Client: The target is a putative globin from Halieaceae, with this sequence: MQQSFDEIFSASYERVLGAGAYNEPLIAGFYDRFLASSTEIADRFRNTDMSRQMTMLHDSLQTLVDFNRQRRLSPQMSRLATVHARKGHDIRPELYGLWLDALLATVAETDPDWSDDVELAWRLTLAPGIAYLQYGYEAN

The starting antibody Fv is: VH: QVQLVQSGAEVKKPGASVKVSCKAFGYTLTYYALHWVRQAPGQGLEWVGWINPGDGITNYAQKFQGRVTMTRDTSISTAYMELSRLRSDDTAVYYCARYEFYTGTFRIWGQGTMVTVSS VL: DIQMTQSPSSVSASVGDRVTIACRASESIDNYLNWYQQRPGKAPQLLIYAASTLQSGVPSRFSGSGSGTDFTLTINSLQPEDFATYYCQQGDDLSATFGGGTKLEIK

Structure prediction before any mutation:
């Protein structure tokens, strides 16, 4: 029978990140695409330690995925919202589209089973966390 | 395979302009900033500028301000560098090089385009 | 702009020697320092990034060290193919400034 989008997402996540270790080609490909999407974004990420860059995406993804599954605020999610808010790094709500597009372009290149259903599954899984971050921009 | 292919050698007179092309193969042009670097005969590498093909924003070395224009056409995966009011000391090999934001490195370089400026 | 100063401008050495090349940044660039090898008539090739990480396929006789403003490239037990020009380059910002180069010549 037809898989749920949560099942489709989990299978894709496992194919792309499932070793339980960071995946440097995916992380590098994501940051290259994301920072190239806007010079403003590239300037904001200047001086980030290369080794820290490798873990930041992975940690952020786990936080967003957990938020979608648990439907409750975690300490990690609260910290993420504070860091991205106007008073933090000032990540304006419109920049999350560039972030998501860069991520999905990278997953599409990496996942051998990429499809329209996989793309939608990723977008649906990340949407609640992104909406929370966008909403919290002014409030945090 | 990922590569950058540049237009062929040019011979120009002082006061003319030259436009060098850099076509990307095997990757999406807008996913990486592109730098232009030149090397005069027997000399070191000299940075000319960069373009971010994603948003079209450019930055030029002060030495070239007012004489260089960097553009791109994403529909044909090609970037351009145009240098005007040429003089004999602009004689150099001009490289395009793909900048990787994650590492701050240039792994992929064009083959170089020799521009000779002589009267 | 971040200025990159390389020294020496040239070195004469023999096969089997150890050579050290220095690079200094005008302000801290943490570990965002890269090294390139350029053979005559060819584009530069990446050797080391993040100050000390060897690029894939680069022999272990190459090593890099340093952080902040002072960096070194060391080549242990020189081989004939190592006689080339070496450049440092800062990867701290999009300006990606190169050093002036060090020509390694056979003695």
């Amino acid at each position: 029978m037809q898989q749920s989008f949560d099942e489709i997402f989990s299978a894709s996540y496992e194919r792309v990140l499932g070793a339980g270790a960071y995946n440097e080609p995916l992380i590098a490909g994501f940051y290259d695409r994301f920072l190239a999407s806007s010079t403003e974004i590239a300037d904001r990420f200047r001086n980030t330690d290369m080794s820290r860059q490798m873990t930041m995406l992975h940690d952020s993804l786990q936080t967003l995925v957990d938020f979608n599954r648990q439907r409750r605020l975690s300490p990690q999610m609260s910290r993420l919202a504070t860091v991205h808010a106007r008073k933090g790094h000032d990540i304006r709500p419109e920049l999350y589209g560039l972030w998501l597009d860069a991520l999905l372009a990278t997953v599409a290149e990496t996942d051998p089973d990429w499809s329209d259903d996989v793309e939608l599954a990723w977008r649906l899984t990340l949407a609640p966390g992104i909406a929370y971050l966008q909403y919290g921009y002014e409030a945090n | 395979q990922v590569q950058l292919v540049q237009s062929g050698a040019e011979v120009k007179k002082p006061g003319a302009s030259v436009k060098v092309s850099c076509k990307a193969f095997g990757y999406t042009l807008t996913y990486y900033a592109l730098h232009w670097v030149r090397q005069a005969p027997g000399q070191g590498l000299e940075w000319v500028g960069w373009i971010n093909p994603g948003d079209g924003i450019t930055n030029y070395a002060q030495k070239f301000q007012g004489r260089v224009t960097m553009t791109r056409d994403t529909s044909i995966s090609t970037a351009y560098m145009e240098l005007s009011r040429l003089r004999s000391d602009d004689t150099a090999v001009y490289y395009c090089a793909r900048y990787e934001f994650y590492t701050g490195t240039f792994r992929i370089w064009g083959q170089g385009t020799m521009v000779t400026v002589s009267s | 702009d971040i200025q990159m100063t390389q020294s020496p401008s040239s070195v004469s050495a023999s096969v089997g020697d150890r050579v050290t090349i220095a690079c200094r940044a005008s302000e801290s660039i943490d570990n965002y320092l890269n090294w390139y090898q350029q053979r005559p008539g060819k584009a530069p090739q990446l050797l080391i990034y993040a100050a000390s990480t060897l690029q894939s396929g680069v022999p272990s006789r190459f090593s890099g060290s340093g952080s902040g403003t002072d960096f070194t490239l060391t080549i242990n037990s020189l081989q004939p193919e190592d006689f080339a020009t070496y450049y440092c380059q800062q990867g701290d910002d999009l300006s990606a400034t190169f050093g002036g180069g060090t020509k390694l010549e056979i003695k």

Consultant: All structures and binding changes discussed here are computed predictions, unconfirmed by measurement.

Client: Numbering sequentially along each chain, what does heavy-chain Y102A do?

Consultant: It ranks lower than the start, which remains the reference. This CDR-H3 tyrosine rests against target A28 and Y31, while its backbone hydrogen-bonds to target D32. The alanine variant cannot be placed reliably, so lost ring packing is only an inferred cause.

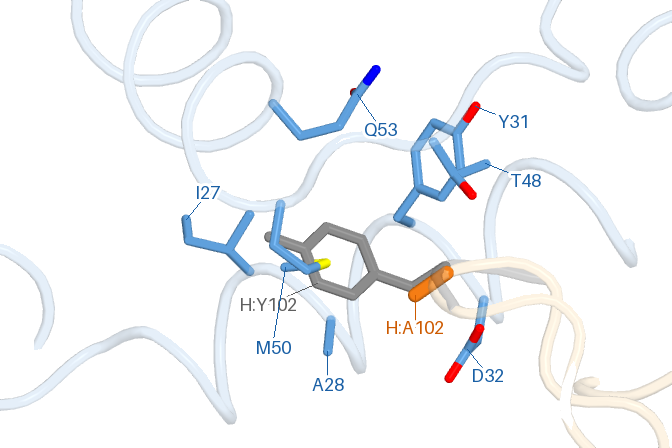
Heavy-chain Y102A near target A28, Y31 and D32, with the old side chain gray, the new one orange and target residues blue. Each close-up shows one of several predicted models, with close polar atoms joined by dashes; the text follows the consensus of the predictions, so the two can differ.

Client: And heavy-chain Y102V?

Consultant: Predicted affinity decreases sharply. Valine is hydrophobic, but probably cannot cover target A28 and Y31 as a broad ring does. With no dependable bound model, it is unclear why it fares worse than alanine.

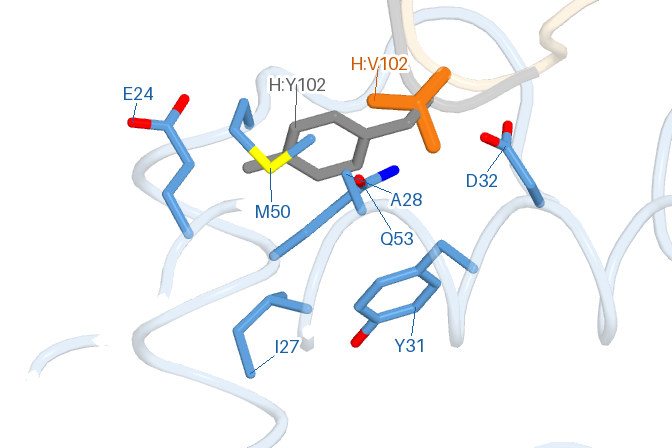
Heavy-chain Y102V beside target A28, Y31 and D32.

Client: What about its neighbor, with heavy-chain F101S?

Consultant: That variant comes out far behind in the prediction. Phenylalanine lies against target L35, A36 and A42, with a backbone hydrogen bond to target D32. Serine yields no trustworthy pose, and is presumably too small and polar for this nonpolar patch.

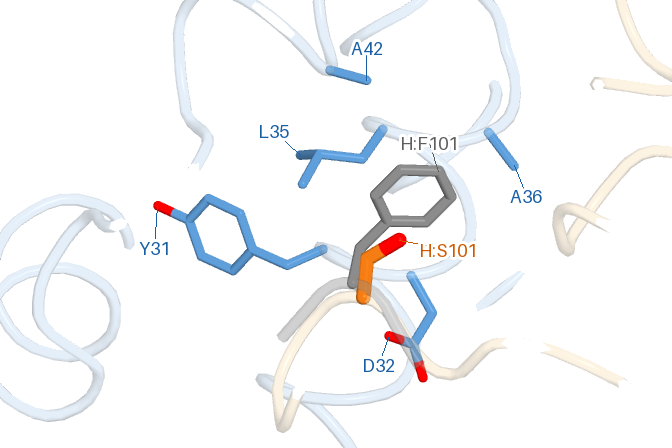
Heavy-chain F101S with target L35, A36 and A42.

Client: Suppose heavy-chain Y31H and Y102V are combined with light-chain D92L?

Consultant: The combination is far inferior by the score. In the reference, heavy-chain Y31 leans on target R33, and light-chain D92 grazes target R46 and N47. The new contacts are uncertain. Y102V alone causes a large drop, so this says little about the other two substitutions.

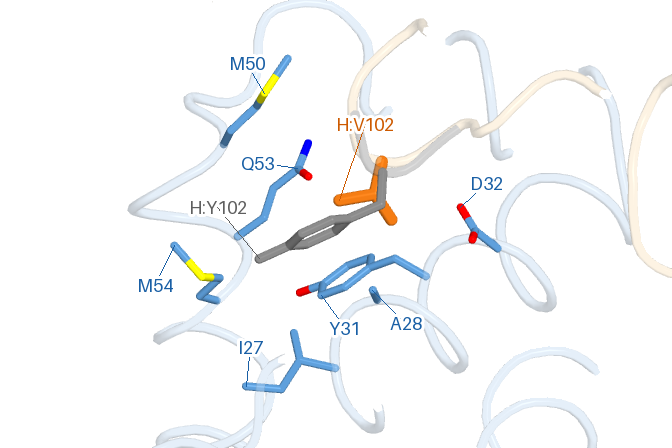
Heavy-chain Y102V near target A28 and Y31, with the variant superimposed on the earlier design's pose.

Client: How does heavy-chain Y31H fare alone?

Consultant: Predicted affinity increases, and this variant becomes the reference. Histidine keeps the CDR-H1 packing against target R33 and adds a hydrogen bond to it, plausibly because an unprotonated ring nitrogen can accept one from arginine. Elsewhere, heavy-chain D55 gains contact with target S38, while light-chain Y32 loses its hydrogen bond to the target M50 backbone.

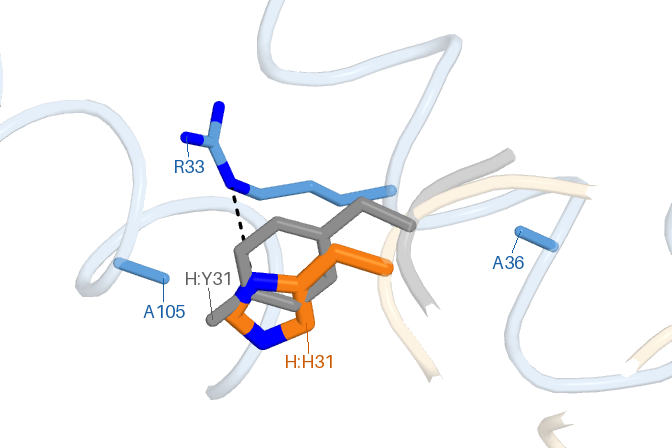
Heavy-chain Y31H beside target R33, A36 and A105.

Client: What happens on adding heavy-chain F101Y and G104R?

Consultant: The modelled interaction gets stronger, and both are carried forward. Tyrosine preserves phenylalanine's contacts with target L35, A36 and A42, and its backbone bond to target D32. Where glycine has no consistent contact, the long arginine donates a hydrogen bond to the target R46 backbone. That could explain the gain, but neither substitution is tested alone.

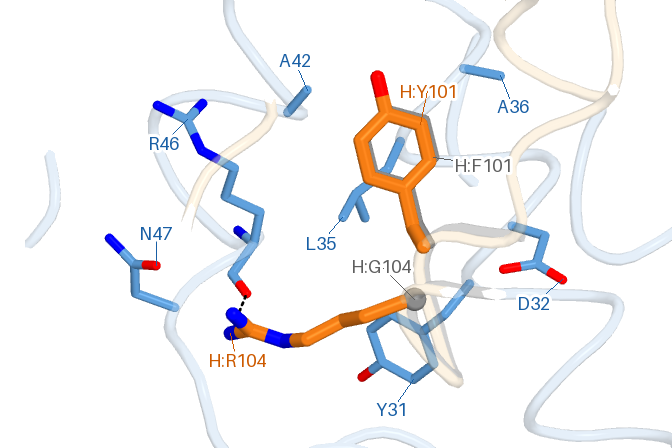
Heavy-chain F101Y and G104R with target L35, A36, A42 and R46.

Client: And heavy-chain T30P with Y101R?

Consultant: This pair ranks far lower and gives no reliable pose. Heavy-chain T30 only brushes target A36 and S37, whereas heavy-chain Y101 covers the nonpolar patch. A charged arginine probably suits that surface poorly, though proline might also distort CDR-H1.

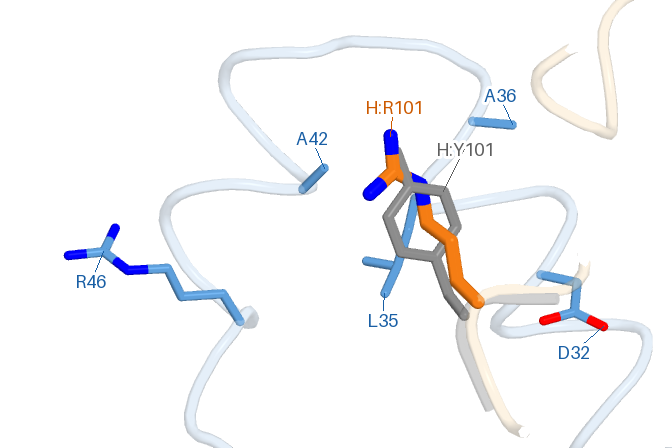
Heavy-chain Y101R near target L35, A36 and A42.

Client: What of heavy-chain T28I, G54A and E100Y together?

Consultant: They come out ahead in the prediction, making this the new reference. Heavy-chain E100 holds a negative charge near target D32; tyrosine packs against that aspartate instead, presumably relieving repulsion. In CDR-H2, glycine 54 hardly reaches target A36 and S37, while alanine, with its added methyl, settles against S37. Heavy-chain position 28 has no stable contact either way. The credit belongs to the three as a group.

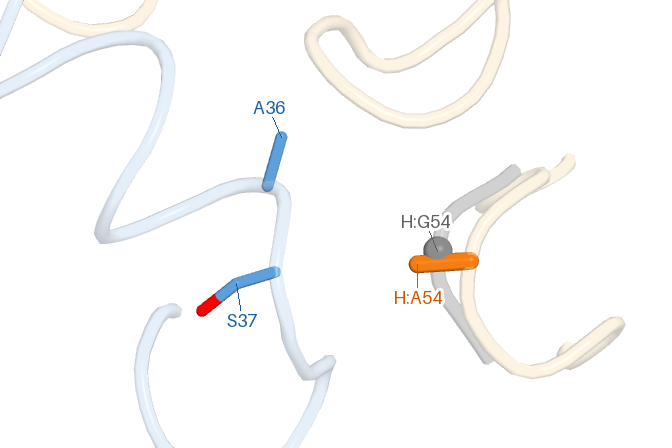
Heavy-chain G54A beside target A36 and S37.

Client: Does light-chain D92E change anything?

Consultant: Predicted affinity is about the same, so the reference keeps aspartate. Both residues hydrogen-bond to target R46 through their own backbone, which may be why a longer side chain of the same charge matters little at this CDR-L3 position.

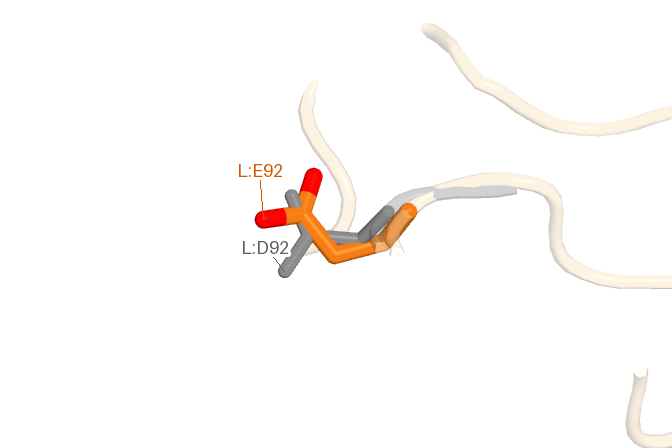
Light-chain D92E, with no target residue near enough to be drawn.

Client: How about heavy-chain Y32E?

Consultant: The modelled interaction gets weaker. The tyrosine sits against target D32, and glutamate replaces that contact with a nearby like charge. Heavy-chain Y100 also loses its packing on the aspartate. Repulsion and lost packing probably both contribute.

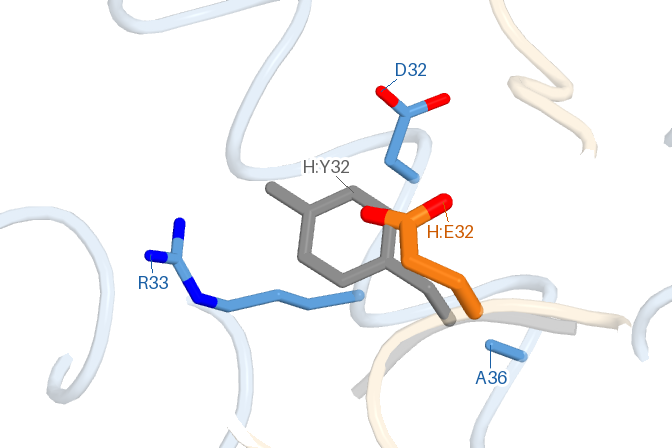
Heavy-chain Y32E with target D32, R33 and A36.

Client: What comes of heavy-chain T30H plus Y102G?

Consultant: It is inferior by the score. Heavy-chain position 30 skims target A36 with either residue. In the current reference, heavy-chain Y102 hydrogen-bonds to target E24 and packs against target E24, A28, Y31 and M50. Glycine retains only the backbone bond to target D32, and heavy-chain Y101 loses contact with target Y31. The missing ring seems the likelier cause, although this variant does not isolate it.

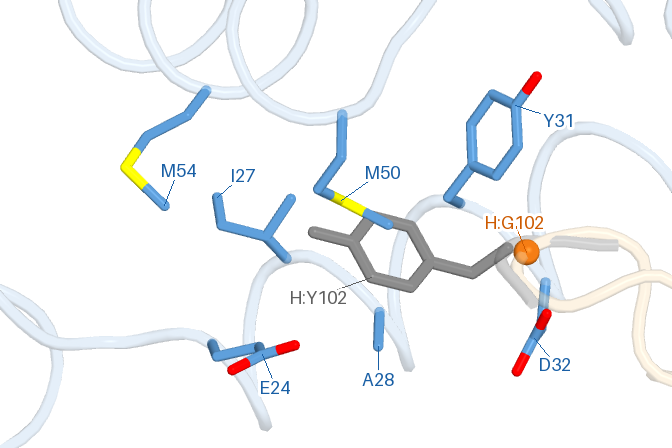
Heavy-chain Y102G among target E24, A28, Y31 and M50.

Client: And heavy-chain Y100R with Y102V?

Consultant: Predicted affinity decreases. Arginine keeps the packing on target D32 and adds a salt bridge. Valine touches target A28, Y31, D32 and M54, but gives up target E24 and M50. Heavy-chain Y101 also loses target Y31, and heavy-chain R104 loses a hydrogen bond it makes to target N47 in the reference. The charge pairing apparently cannot offset these losses, and arginine's own effect remains unknown.

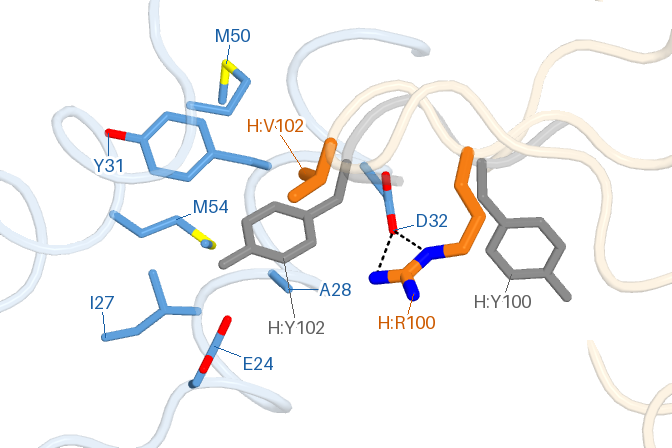
Heavy-chain Y100R and Y102V near target E24, Y31, D32 and M54.

Client: What about heavy-chain Y102F with light-chain D93G?

Consultant: It ranks about level, and the reference stands. Phenylalanine lacks the hydrogen bond to target E24, but keeps target A28, Y31 and M50 and adds I27 and M54. Heavy-chain R104 trades target N47 for the T48 backbone, and heavy-chain Y101 again loses target Y31. Light-chain position 93 stays marginal to target R46. Unless the substitutions offset each other, the ring appears to matter more than its hydroxyl.

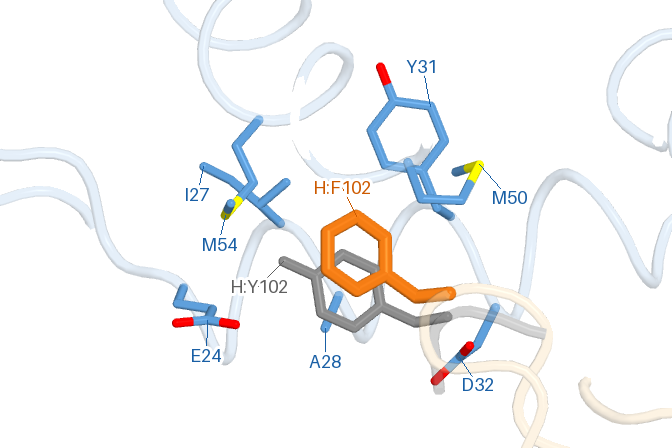
Heavy-chain Y102F with target E24, I27, Y31 and M54.

Client: And if heavy-chain Y102F is paired with heavy-chain Y101A?

Consultant: That variant comes out behind in the prediction. Phenylalanine packs much as before, also reaching target Q53. Alanine keeps the backbone bond to target D32 and contact with L35, but lets go of target Y31, A36 and A42. The bond from heavy-chain R104 to target N47 disappears too. Since Y102F is tolerated in the previous variant, the lost ring at 101 is the probable cause.

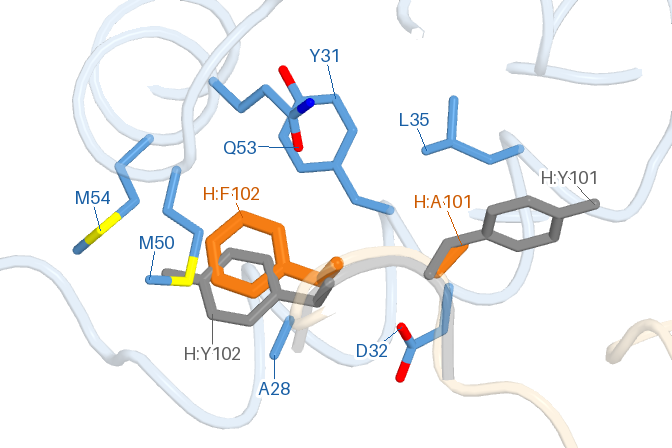
Heavy-chain Y101A and Y102F near target Y31, D32, L35 and M50.

Client: How do heavy-chain Y32K and I57S fare with light-chain D93W?

Consultant: The modelled interaction gets much weaker. Lysine packs on target D32 as tyrosine does, without a salt bridge. Serine keeps isoleucine's contact with target T39 and adds a hydrogen bond. Where aspartate only grazes target R46, tryptophan spreads across target L35, A42, F45, R46 and M50.

Meanwhile, heavy-chain Y102 swaps its hydrogen bond from target E24 to the M50 backbone, and heavy-chain Y101 and R104 lose target Y31 and N47, respectively. The bulky tryptophan may disturb CDR-H3, but the contacts do not explain so large a drop.

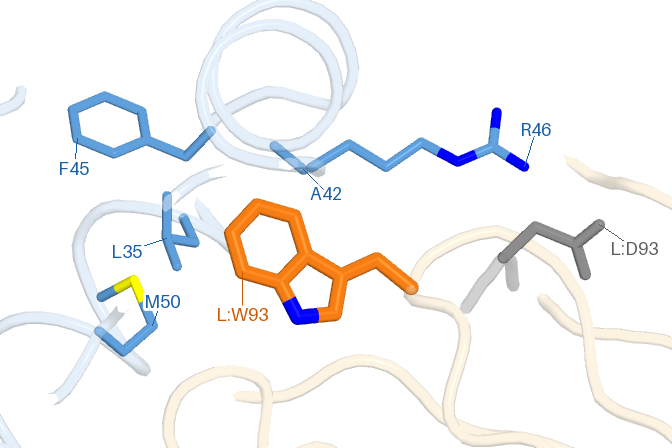
Light-chain D93W with target L35, A42, F45, R46 and M50, with the old binder superimposed on the new pose.

Client: Which design ranks highest overall?

Consultant: The one carrying heavy-chain T28I, Y31H, G54A, E100Y, F101Y and G104R, with the light chain unchanged. It is far superior to the start by the score, and its interface is confidently predicted. Its sequence is: VH: QVQLVQSGAEVKKPGASVKVSCKAFGYILTHYALHWVRQAPGQGLEWVGWINPADGITNYAQKFQGRVTMTRDTSISTAYMELSRLRSDDTAVYYCARYYYYTRTFRIWGQGTMVTVSS VL: DIQMTQSPSSVSASVGDRVTIACRASESIDNYLNWYQQRPGKAPQLLIYAASTLQSGVPSRFSGSGSGTDFTLTINSLQPEDFATYYCQQGDDLSATFGGGTKLEIK

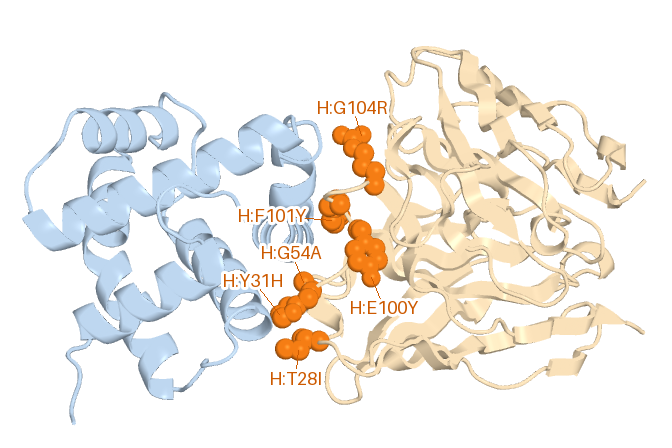
The whole final complex, with the target pale blue, the binder pale orange and side chains that differ from the start as orange spheres.

Client: So what does this target want from a binder?

Consultant: The predictions favor aromatic rings at heavy-chain 101 and 102, the first over target L35, A36 and A42, the second against target A28, Y31 and M50, with both backbones bonded to target D32. Tyrosine or phenylalanine appears to serve at either. Around target D32, they favor neutral packing from heavy-chain Y32 and Y100.

Heavy-chain H31 is preferred to tyrosine beside target R33. Heavy-chain R104, reaching target R46 and N47, and heavy-chain A54, against target S37, are supported only in combinations. Heavy-chain N52 and D55 supply hydrogen bonds to target T39, though neither is varied.

The predictions argue against non-aromatic residues at heavy-chain 101 or 102 and acidic side chains near target D32. Extra contacts alone do not guarantee higher predicted affinity.